The target is a gamma-glutamylcyclotransferase from Gammaproteobacteria, possibly a single domain of it. A nanobody is modelled against a mostly helical site with both hydrophobic and charged side chains.

Target sequence: MTPNSAPRLALFAYGSLRERKVQRWLFGRAVPATPDSVQGACCRWVDDLDADLFRLTGQRGYPMLWLDANTPTCIDGERLRLSAAGLQRADAYEGDAYRREVVQLRSGHRAWVYVEARRARR

Starting nanobody: QVQLVESGGGLVQAGGSLRLSCAASGRISSKASMGWFRQAPGKEREFVAVVKLLFGDTDYAHSVKGRFTISRDNAKNTVYLQMNSLKPEDTAVYYCAVGLIPDIGGDFDYWGQGTQVTVSS

The predicted pose of the binder on its target:
């Protein structure tokens, strides 16, 4: 492996990006996914009356995660292997409510995770 | 609660062109697709073209690729179908549709009333 071909970090997904239908629509195909979890994170449900989100997920909201080193809580999800272009598309899909941070998952792998954009890491 | 209104259909000679429009009223998620389907008499409705609103990705039925172009006006929630090199087999009622992350070929939530396109030889 050369420096120009270094592996890209996976994306840790804990919401609708885990869904195969979403992946096919957004990326053109389902992507490789492996179960994992993030420790030291909190998650809350954001209630959302957007009918489109409810139809997509069957739920009236979406998860919003933030990092908190003081909590023993783990959040379950999957590592998604995405191209650089795929990650850019995921950014647009998640929108302005989120920002990406790098974390070390419980597996030991480092990965991107979408977190609440207006919340500082603790 | 999306309403769709198609326009631009009509009678045209083979080899000619038409441009269909579909104006959407109401709220449309950036996570939606807008597209065109058609149904000829005695046949099942078939996919024609789609655009994904988030990035503008397009896809086409094989039978129209290279002849038809789907496009959109982001500011007006309107999509267009430019139909060139029309053939008699393109004769059908054309329907505009909107779906939230639809599967290819059918899982659309809202449909227009359709506009007739007739291509004479």
């Amino acid at each position: 492996m050369t420096p120009n071909s270094a592996p890209r970090l996976a994306l840790f997904a804990y919401g609708s990006l885990r869904e195969r239908k979403v992946q096919r629509w957004l990326f053109g195909r389902a992507v490789p996914a492996t179960p994992d979890s993030v420790q030291g994170a909190c998650c809350r449900w954001v209630d959302d009356l957007d009918a489109d989100l409810f139809r997509l997920t069957g739920q009236r909201g979406y998860p919003m995660l933030w990092l908190d080193a003081n909590t023993p809580t783990c959040i379950d999800g999957e590592r998604l292997r995405l191209s650089a272009a795929g990650l850019q598309r995921a950014d647009a899909y998640e929108g302005d409510a989120y920002r990406r941070e790098v974390v070390q998952l419980r597996s030991g792998h480092r990965a991107w995770v979408y977190v609440e954009a207006r919340r500082a890491r603790r | 609660q999306v309403q769709l209104v198609e326009s631009g259909g009509g009678l045209v000679q083979a080899g000619g062109s038409l441009r269909l429009s579909c104006a959407a009223s109401g709220r449309i998620s950036s996570k939606a697709s807008m597209g065109w389907f058609r149904q000829a008499p005695g046949k099942e409705r078939e996919f024609v073209a789609v655009v994904k609103l988030l990035f503008g990705d397009t896809d086409y039925a094989h039978s129209v690729k290279g002849r038809f172009t789907i496009s959109r006006d982001n500011a007006k929630n309107t999509v267009y179908l430019q139909m060139n090199s029309l053939k008699p087999e393109d004769t059908a009622v054309y329907y505009c549709a909107v779906g939230l992350i639809p599967d290819i070929g059918g899982d659309f939530d809202y449909w227009g009333q359709g506009t007739q396109v007739t291509v004479s030889s």

All complexes here are computed models, and the binding outcomes are predictions from them, not measurements. Numbering runs sequentially along each chain, without an antibody scheme. Each design mutates the parent sequence, the best nanobody so far, and is compared with it. Mutations carry forward only where stated.

## Design 1

In CDR2, Leu54 rests against target Trp25, Ala92 and Tyr93. What does mutating leucine 54 to serine do?

Predicted binding is far weaker, with no reliable pose. Small, polar serine probably leaves this hydrophobic patch uncovered.

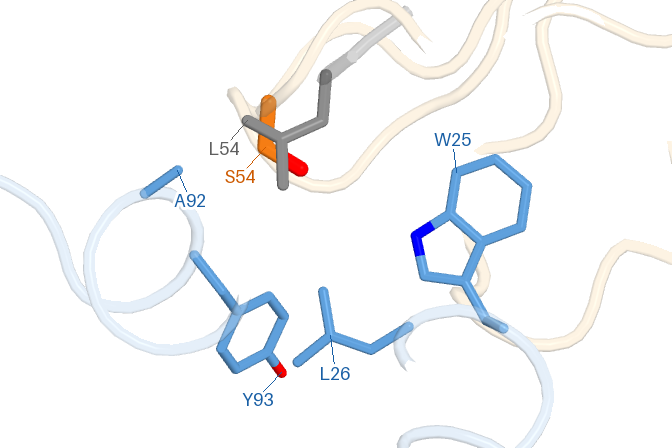
Leucine 54 (gray) to serine (orange), with target Trp25, Leu26, Ala92 and Tyr93 (blue). Throughout, dashed lines are the polar contacts of just the one model drawn; the text goes by what most predictions agree on, which may be fewer bonds.

## Design 2

Ser33 in CDR1 hydrogen-bonds to target Trp25. How does serine 33 to isoleucine fare?

It is predicted to bind much worse, and its placement is uncertain. Losing the hydroxyl and adding branched bulk may both contribute.

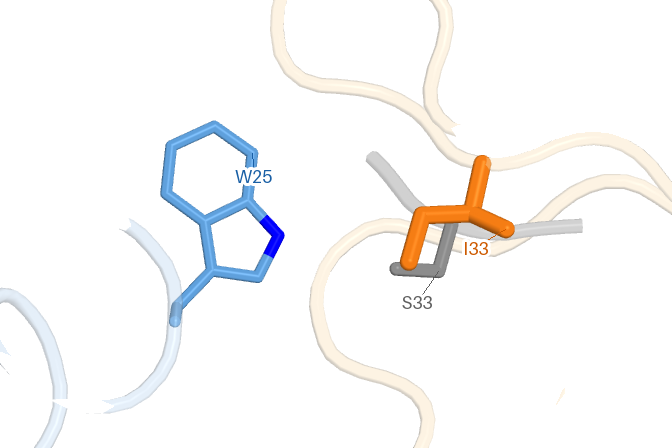
Serine 33 to isoleucine, beside target Trp25.

## Design 3

Lys31 in CDR1 touches target Tyr93, and Asp107 in CDR3 forms a salt bridge with target Lys21. What follows from lysine 31 to phenylalanine plus aspartate 107 to tryptophan?

The pair is far inferior by the score. No dependable complex emerges, and either exchange of charge for aromatic bulk could be responsible.

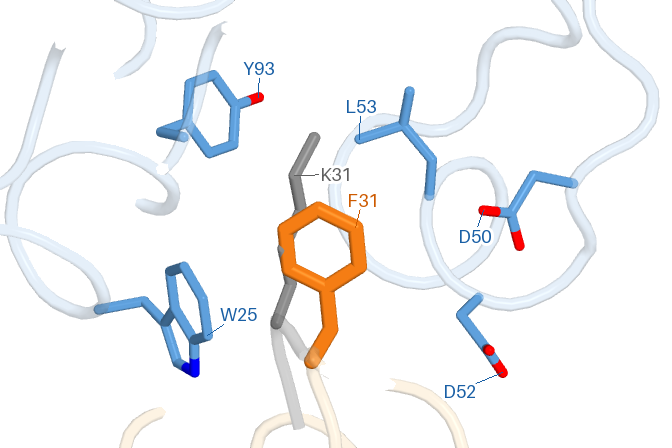
Lysine 31 to phenylalanine, near target Trp25, Asp52 and Tyr93.

## Design 4

Lys52 in CDR2 lies against target Trp25 and hydrogen-bonds to its backbone. What about lysine 52 to isoleucine?

Predicted binding is much weaker, and the pose is unresolved. Isoleucine offers hydrocarbon surface but no side-chain hydrogen bond donor, which may be the problem.

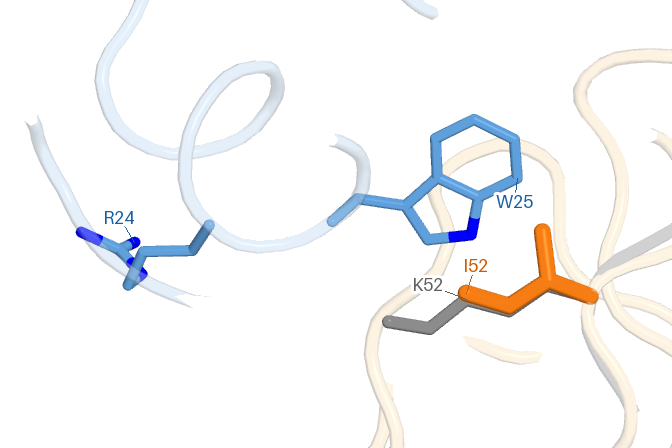
Lysine 52 to isoleucine, overlaid on the parent's pose, with target Arg24 and Trp25.

## Design 5

In CDR3, Ile101 contacts target Lys21, Val22, Trp25 and Leu56, while Asp109 forms a salt bridge with target Arg55. How do isoleucine 101 to proline and aspartate 109 to glutamate fare together?

The design is predicted to bind worse. Glu109 keeps the bridge, but Pro101 makes no lasting contact, the pose moves, and binder Ser33 loses its hydrogen bond. Lost isoleucine packing is a plausible cause, though neither mutation is isolated.

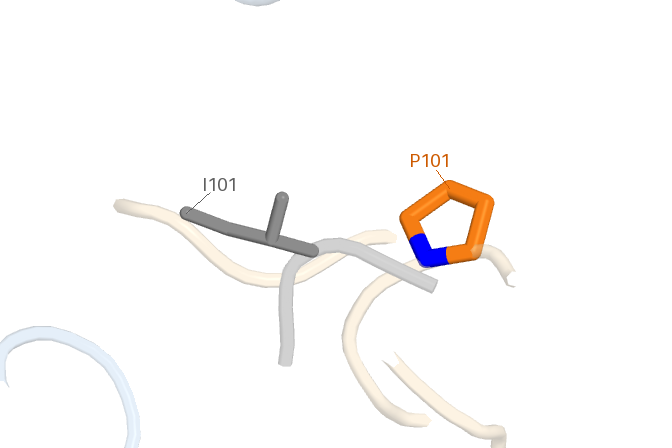
Isoleucine 101 to proline, with the parent overlaid on the new pose and no target residue close enough to draw.

## Design 6

Binder Ser33 bonds to target Trp25, and binder Asp109 pairs with target Arg55. What happens with serine 33 to alanine and aspartate 109 to glycine?

By the score, this is far inferior. Ala33 has no stable partner, Gly109 only grazes Arg55, and binder Ile101 leaves target Val22. Either lost polar interaction could matter.

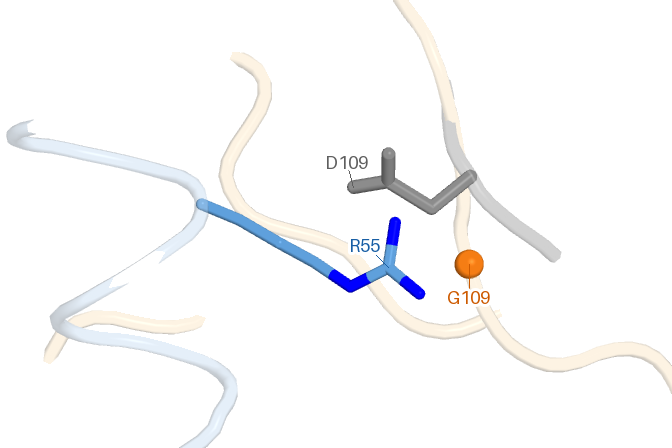
Aspartate 109 to glycine, beside target Arg55.

## Design 7

Arg27 in CDR1 forms a salt bridge with target Asp50, a loop residue. What does arginine 27 to isoleucine do?

Predicted binding is stronger, and the mutation joins the parent sequence. Ile27 only brushes target Asp50 and Asp52, but binder Gln1 gains a backbone hydrogen bond with Asp52, and binder Asp109 reaches target Leu56. The benefit may therefore be indirect.

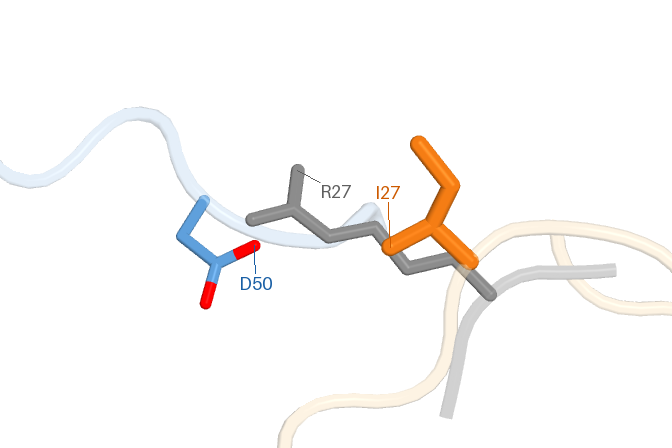
Arginine 27 to isoleucine, beside target Asp50.

## Design 8

Tyr110 in CDR3 leans on target Leu56. How does tyrosine 110 to tryptophan compare?

Predicted binding is about the same, so tyrosine stays. Trp110 finds no consistent contact, and binder Asp109 also leaves Leu56, suggesting that these contacts contribute little here.

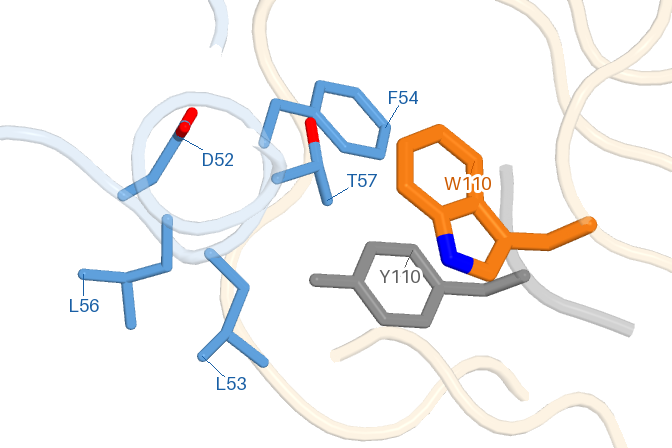
Tyrosine 110 to tryptophan, near target Asp52, Leu53 and Leu56.

## Design 9

Binder Ile101 now sits against target Lys21, Val22, Trp25 and Tyr93. What comes of isoleucine 101 to phenylalanine?

This design is predicted to bind far worse. The ring keeps all but Tyr93, the nanobody shifts, and its Gln1 bond disappears. The space seems to suit a branched aliphatic chain better than a broad ring.

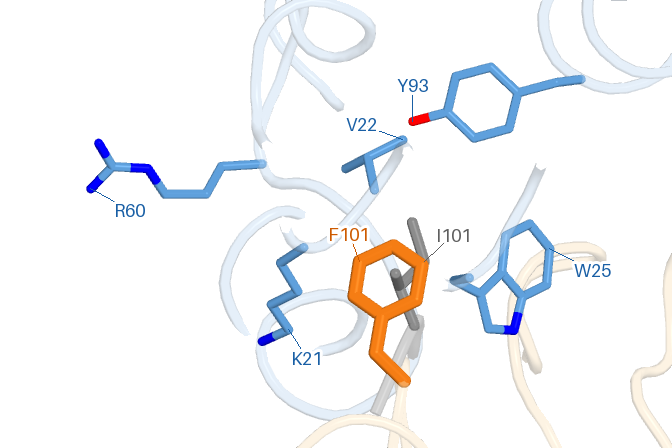
Isoleucine 101 to phenylalanine, among target Lys21, Val22, Trp25 and Tyr93.

## Design 10

Binder Lys31 lies against target Tyr93. What is the effect of lysine 31 to leucine?

Predicted binding is much weaker. Leu31 touches target Trp25 as well as Tyr93, but the pose changes, binder Leu54 loses Tyr93, and binder Asp107 loses its salt bridge. The extra local packing apparently comes at the expense of the wider fit.

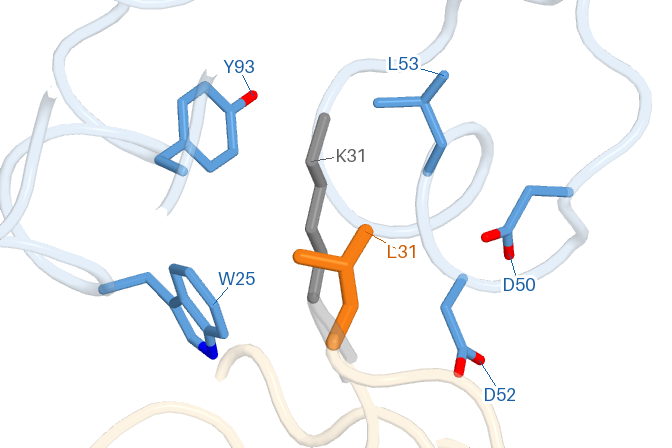
Lysine 31 to leucine, near target Trp25, Asp52 and Tyr93.

## Design 11

Asp57 in CDR2 makes a salt bridge with target Arg89. How does aspartate 57 to tyrosine fare?

It is far inferior by the score and cannot be placed reliably. Arg89 probably favors a compact negative partner over a large neutral one.

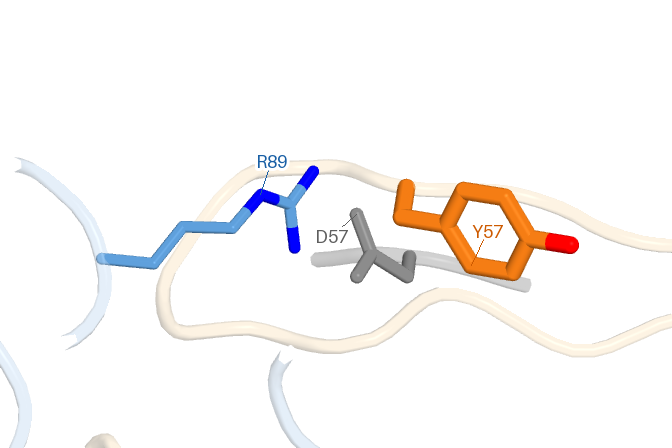
Aspartate 57 to tyrosine, beside target Arg89.

## Design 12

Binder Leu54 covers target Trp25, Ala92 and Tyr93. What about leucine 54 to alanine?

The nanobody is predicted to bind much worse, with no trustworthy pose. Since nonpolar alanine shares serine's outcome, side-chain size appears to matter.

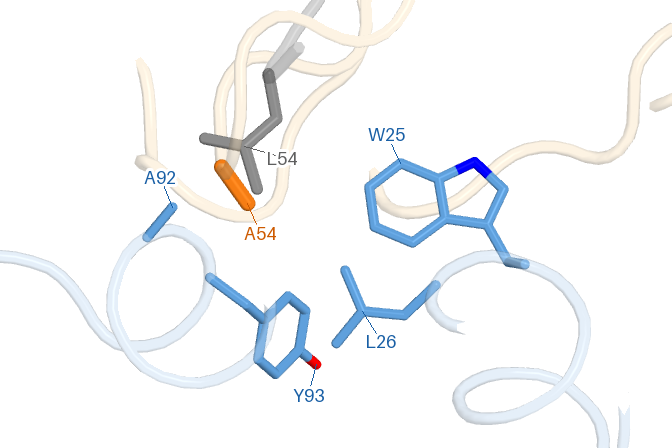
Leucine 54 to alanine, with target Trp25, Leu26, Ala92 and Tyr93.

## Design 13

Pro102 in CDR3 only skims target Lys21 and Trp25. What does proline 102 to alanine do?

Predicted binding is stronger, and alanine is carried forward. Ala102 makes a backbone hydrogen bond to Trp25, although the binder's Gln1 bond is lost. Unlike proline, alanine has a backbone NH and greater conformational freedom, either of which could enable the new bond.

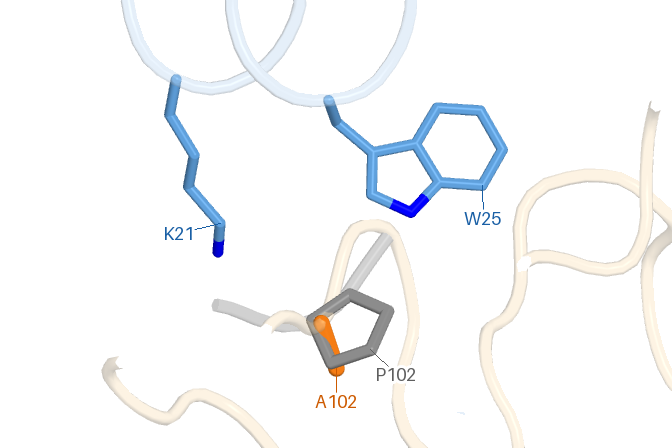
Proline 102 to alanine, beside target Lys21 and Trp25.

## Design 14

Binder Lys52 and Tyr110 touch target Trp25 and Arg55 respectively, each hydrogen-bonding to its partner's backbone. What follows from lysine 52 to threonine with tyrosine 110 to isoleucine?

The result is far inferior by the score. Thr52 still touches Trp25, but Ile110 disengages, and both bonds vanish in a shifted pose, along with that of binder Ala102. These losses probably matter, but the mutations' effects cannot be separated.

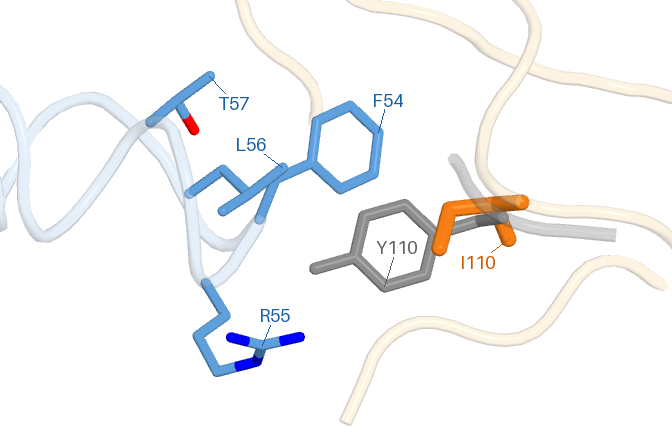
Tyrosine 110 to isoleucine, near target Arg55 and Leu56.

## Design 15

Ala32 in CDR1 scarcely reaches target Trp25, while Phe55 in CDR2 rests on target Arg89 and Ala92. How do alanine 32 to tyrosine and phenylalanine 55 to leucine fare?

The pair is superior by the score, and both enter the parent sequence. Tyr32 contacts and hydrogen-bonds to target Asp52, while Leu55 keeps phenylalanine's partners. The pose adjusts, bringing binder Leu100 onto target Asp52 and binder Ile101 onto target Leu56, but breaking binder Asp107's salt bridge. Tyrosine's new bond may help, though neither mutation is tested alone.

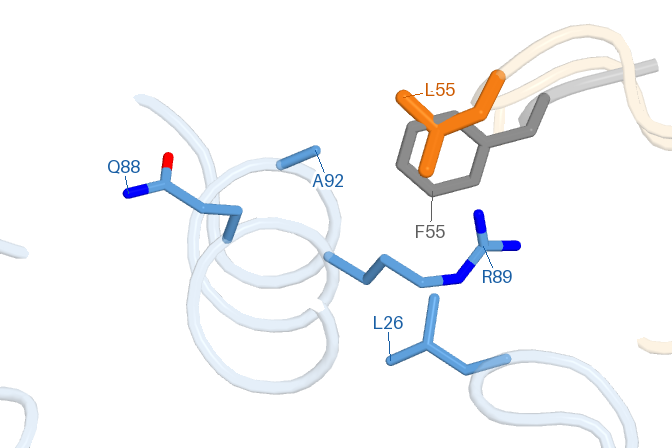
Phenylalanine 55 to leucine, with target Leu26, Gln88, Arg89 and Ala92.

## Design 16

Binder Lys31 now both touches target Tyr93 and hydrogen-bonds to its backbone. What does lysine 31 to leucine do in this parent sequence?

Again, predicted binding is far weaker. Leu31 contacts target Trp25, Leu56 and Tyr93 without that bond, the pose moves, and binder Ser33 loses its own bond. Both leucine designs suggest that lysine helps position the nanobody.

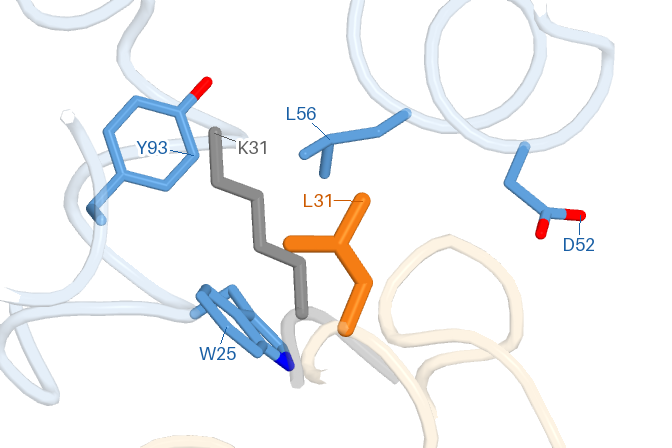
Lysine 31 to leucine, with target Trp25, Asp52, Leu56 and Tyr93.

## Design 17

Binder Leu54 still meets target Trp25, Ala92 and Tyr93. How does leucine 54 to isoleucine compare?

It is predicted to bind worse. Ile54 keeps those partners and adds target Leu26, so the contacts do not explain the result. Branching nearer the backbone may fit less comfortably.

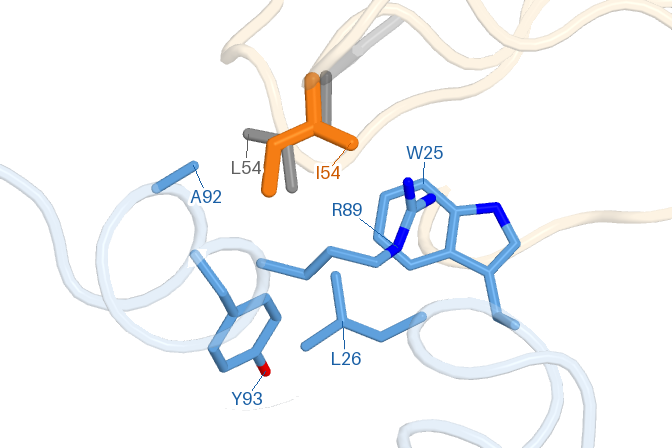
Leucine 54 to isoleucine, among target Trp25, Leu26, Ala92 and Tyr93.

## Design 18

Binder Asp109 pairs with target Arg55 but also lies against the like-charged target Asp52. What comes of aspartate 109 to tyrosine?

Predicted binding is much weaker, leaving the pose uncertain. Losing the salt bridge or adding bulk probably outweighs any relief from repulsion.

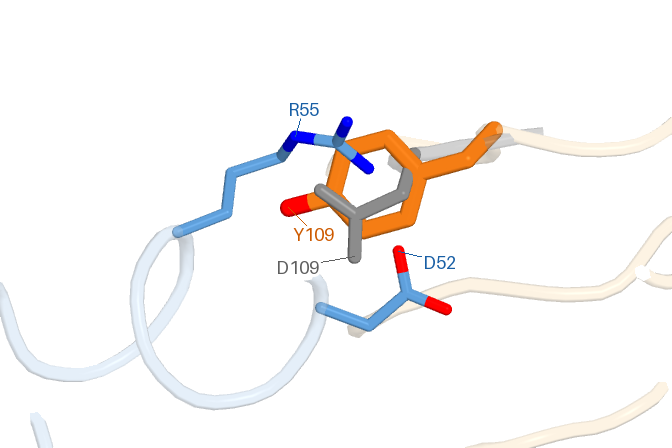
Aspartate 109 to tyrosine, beside target Asp52 and Arg55.

## What the predictions favor

The best design combines arginine 27 to isoleucine, alanine 32 to tyrosine, phenylalanine 55 to leucine and proline 102 to alanine. It is predicted to bind far better than the start, with a confidently modelled interface.

Final nanobody: QVQLVESGGGLVQAGGSLRLSCAASGIISSKYSMGWFRQAPGKEREFVAVVKLLLGDTDYAHSVKGRFTISRDNAKNTVYLQMNSLKPEDTAVYYCAVGLIADIGGDFDYWGQGTQVTVSS

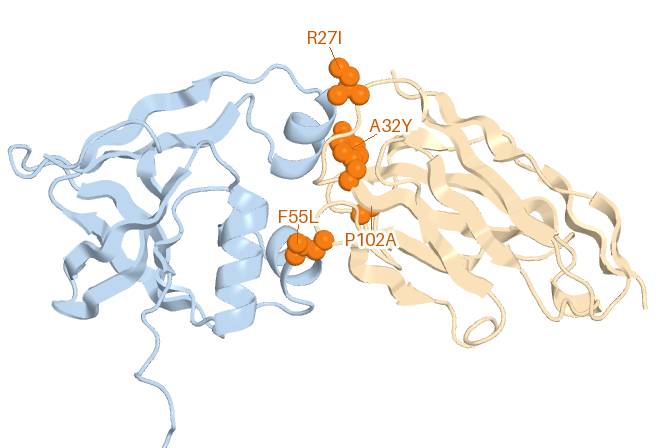
The final complex, with the target pale blue, the nanobody pale orange and its mutated side chains as orange spheres.

The predictions favor surrounding target Trp25 with well-fitted aliphatic side chains, binder Leu54 and Ile101, and with hydrogen bonds from binder Ser33, Lys52 and the Ala102 backbone. They also favor lysine at 31 against target Tyr93, and aspartates at 57 and 109 facing target Arg89 and Arg55. Binder Tyr32, bonded to target Asp52, and Leu55, against target Arg89 and Ala92, are supported as a pair. The salt bridges from binder positions 27 and 107 appear dispensable.

The models argue against shrinking or rebranching binder Leu54, placing aromatic rings at 57, 101 or 109, and trading the polar groups at 31, 33 or 52 for hydrophobic ones, even where that adds local contact.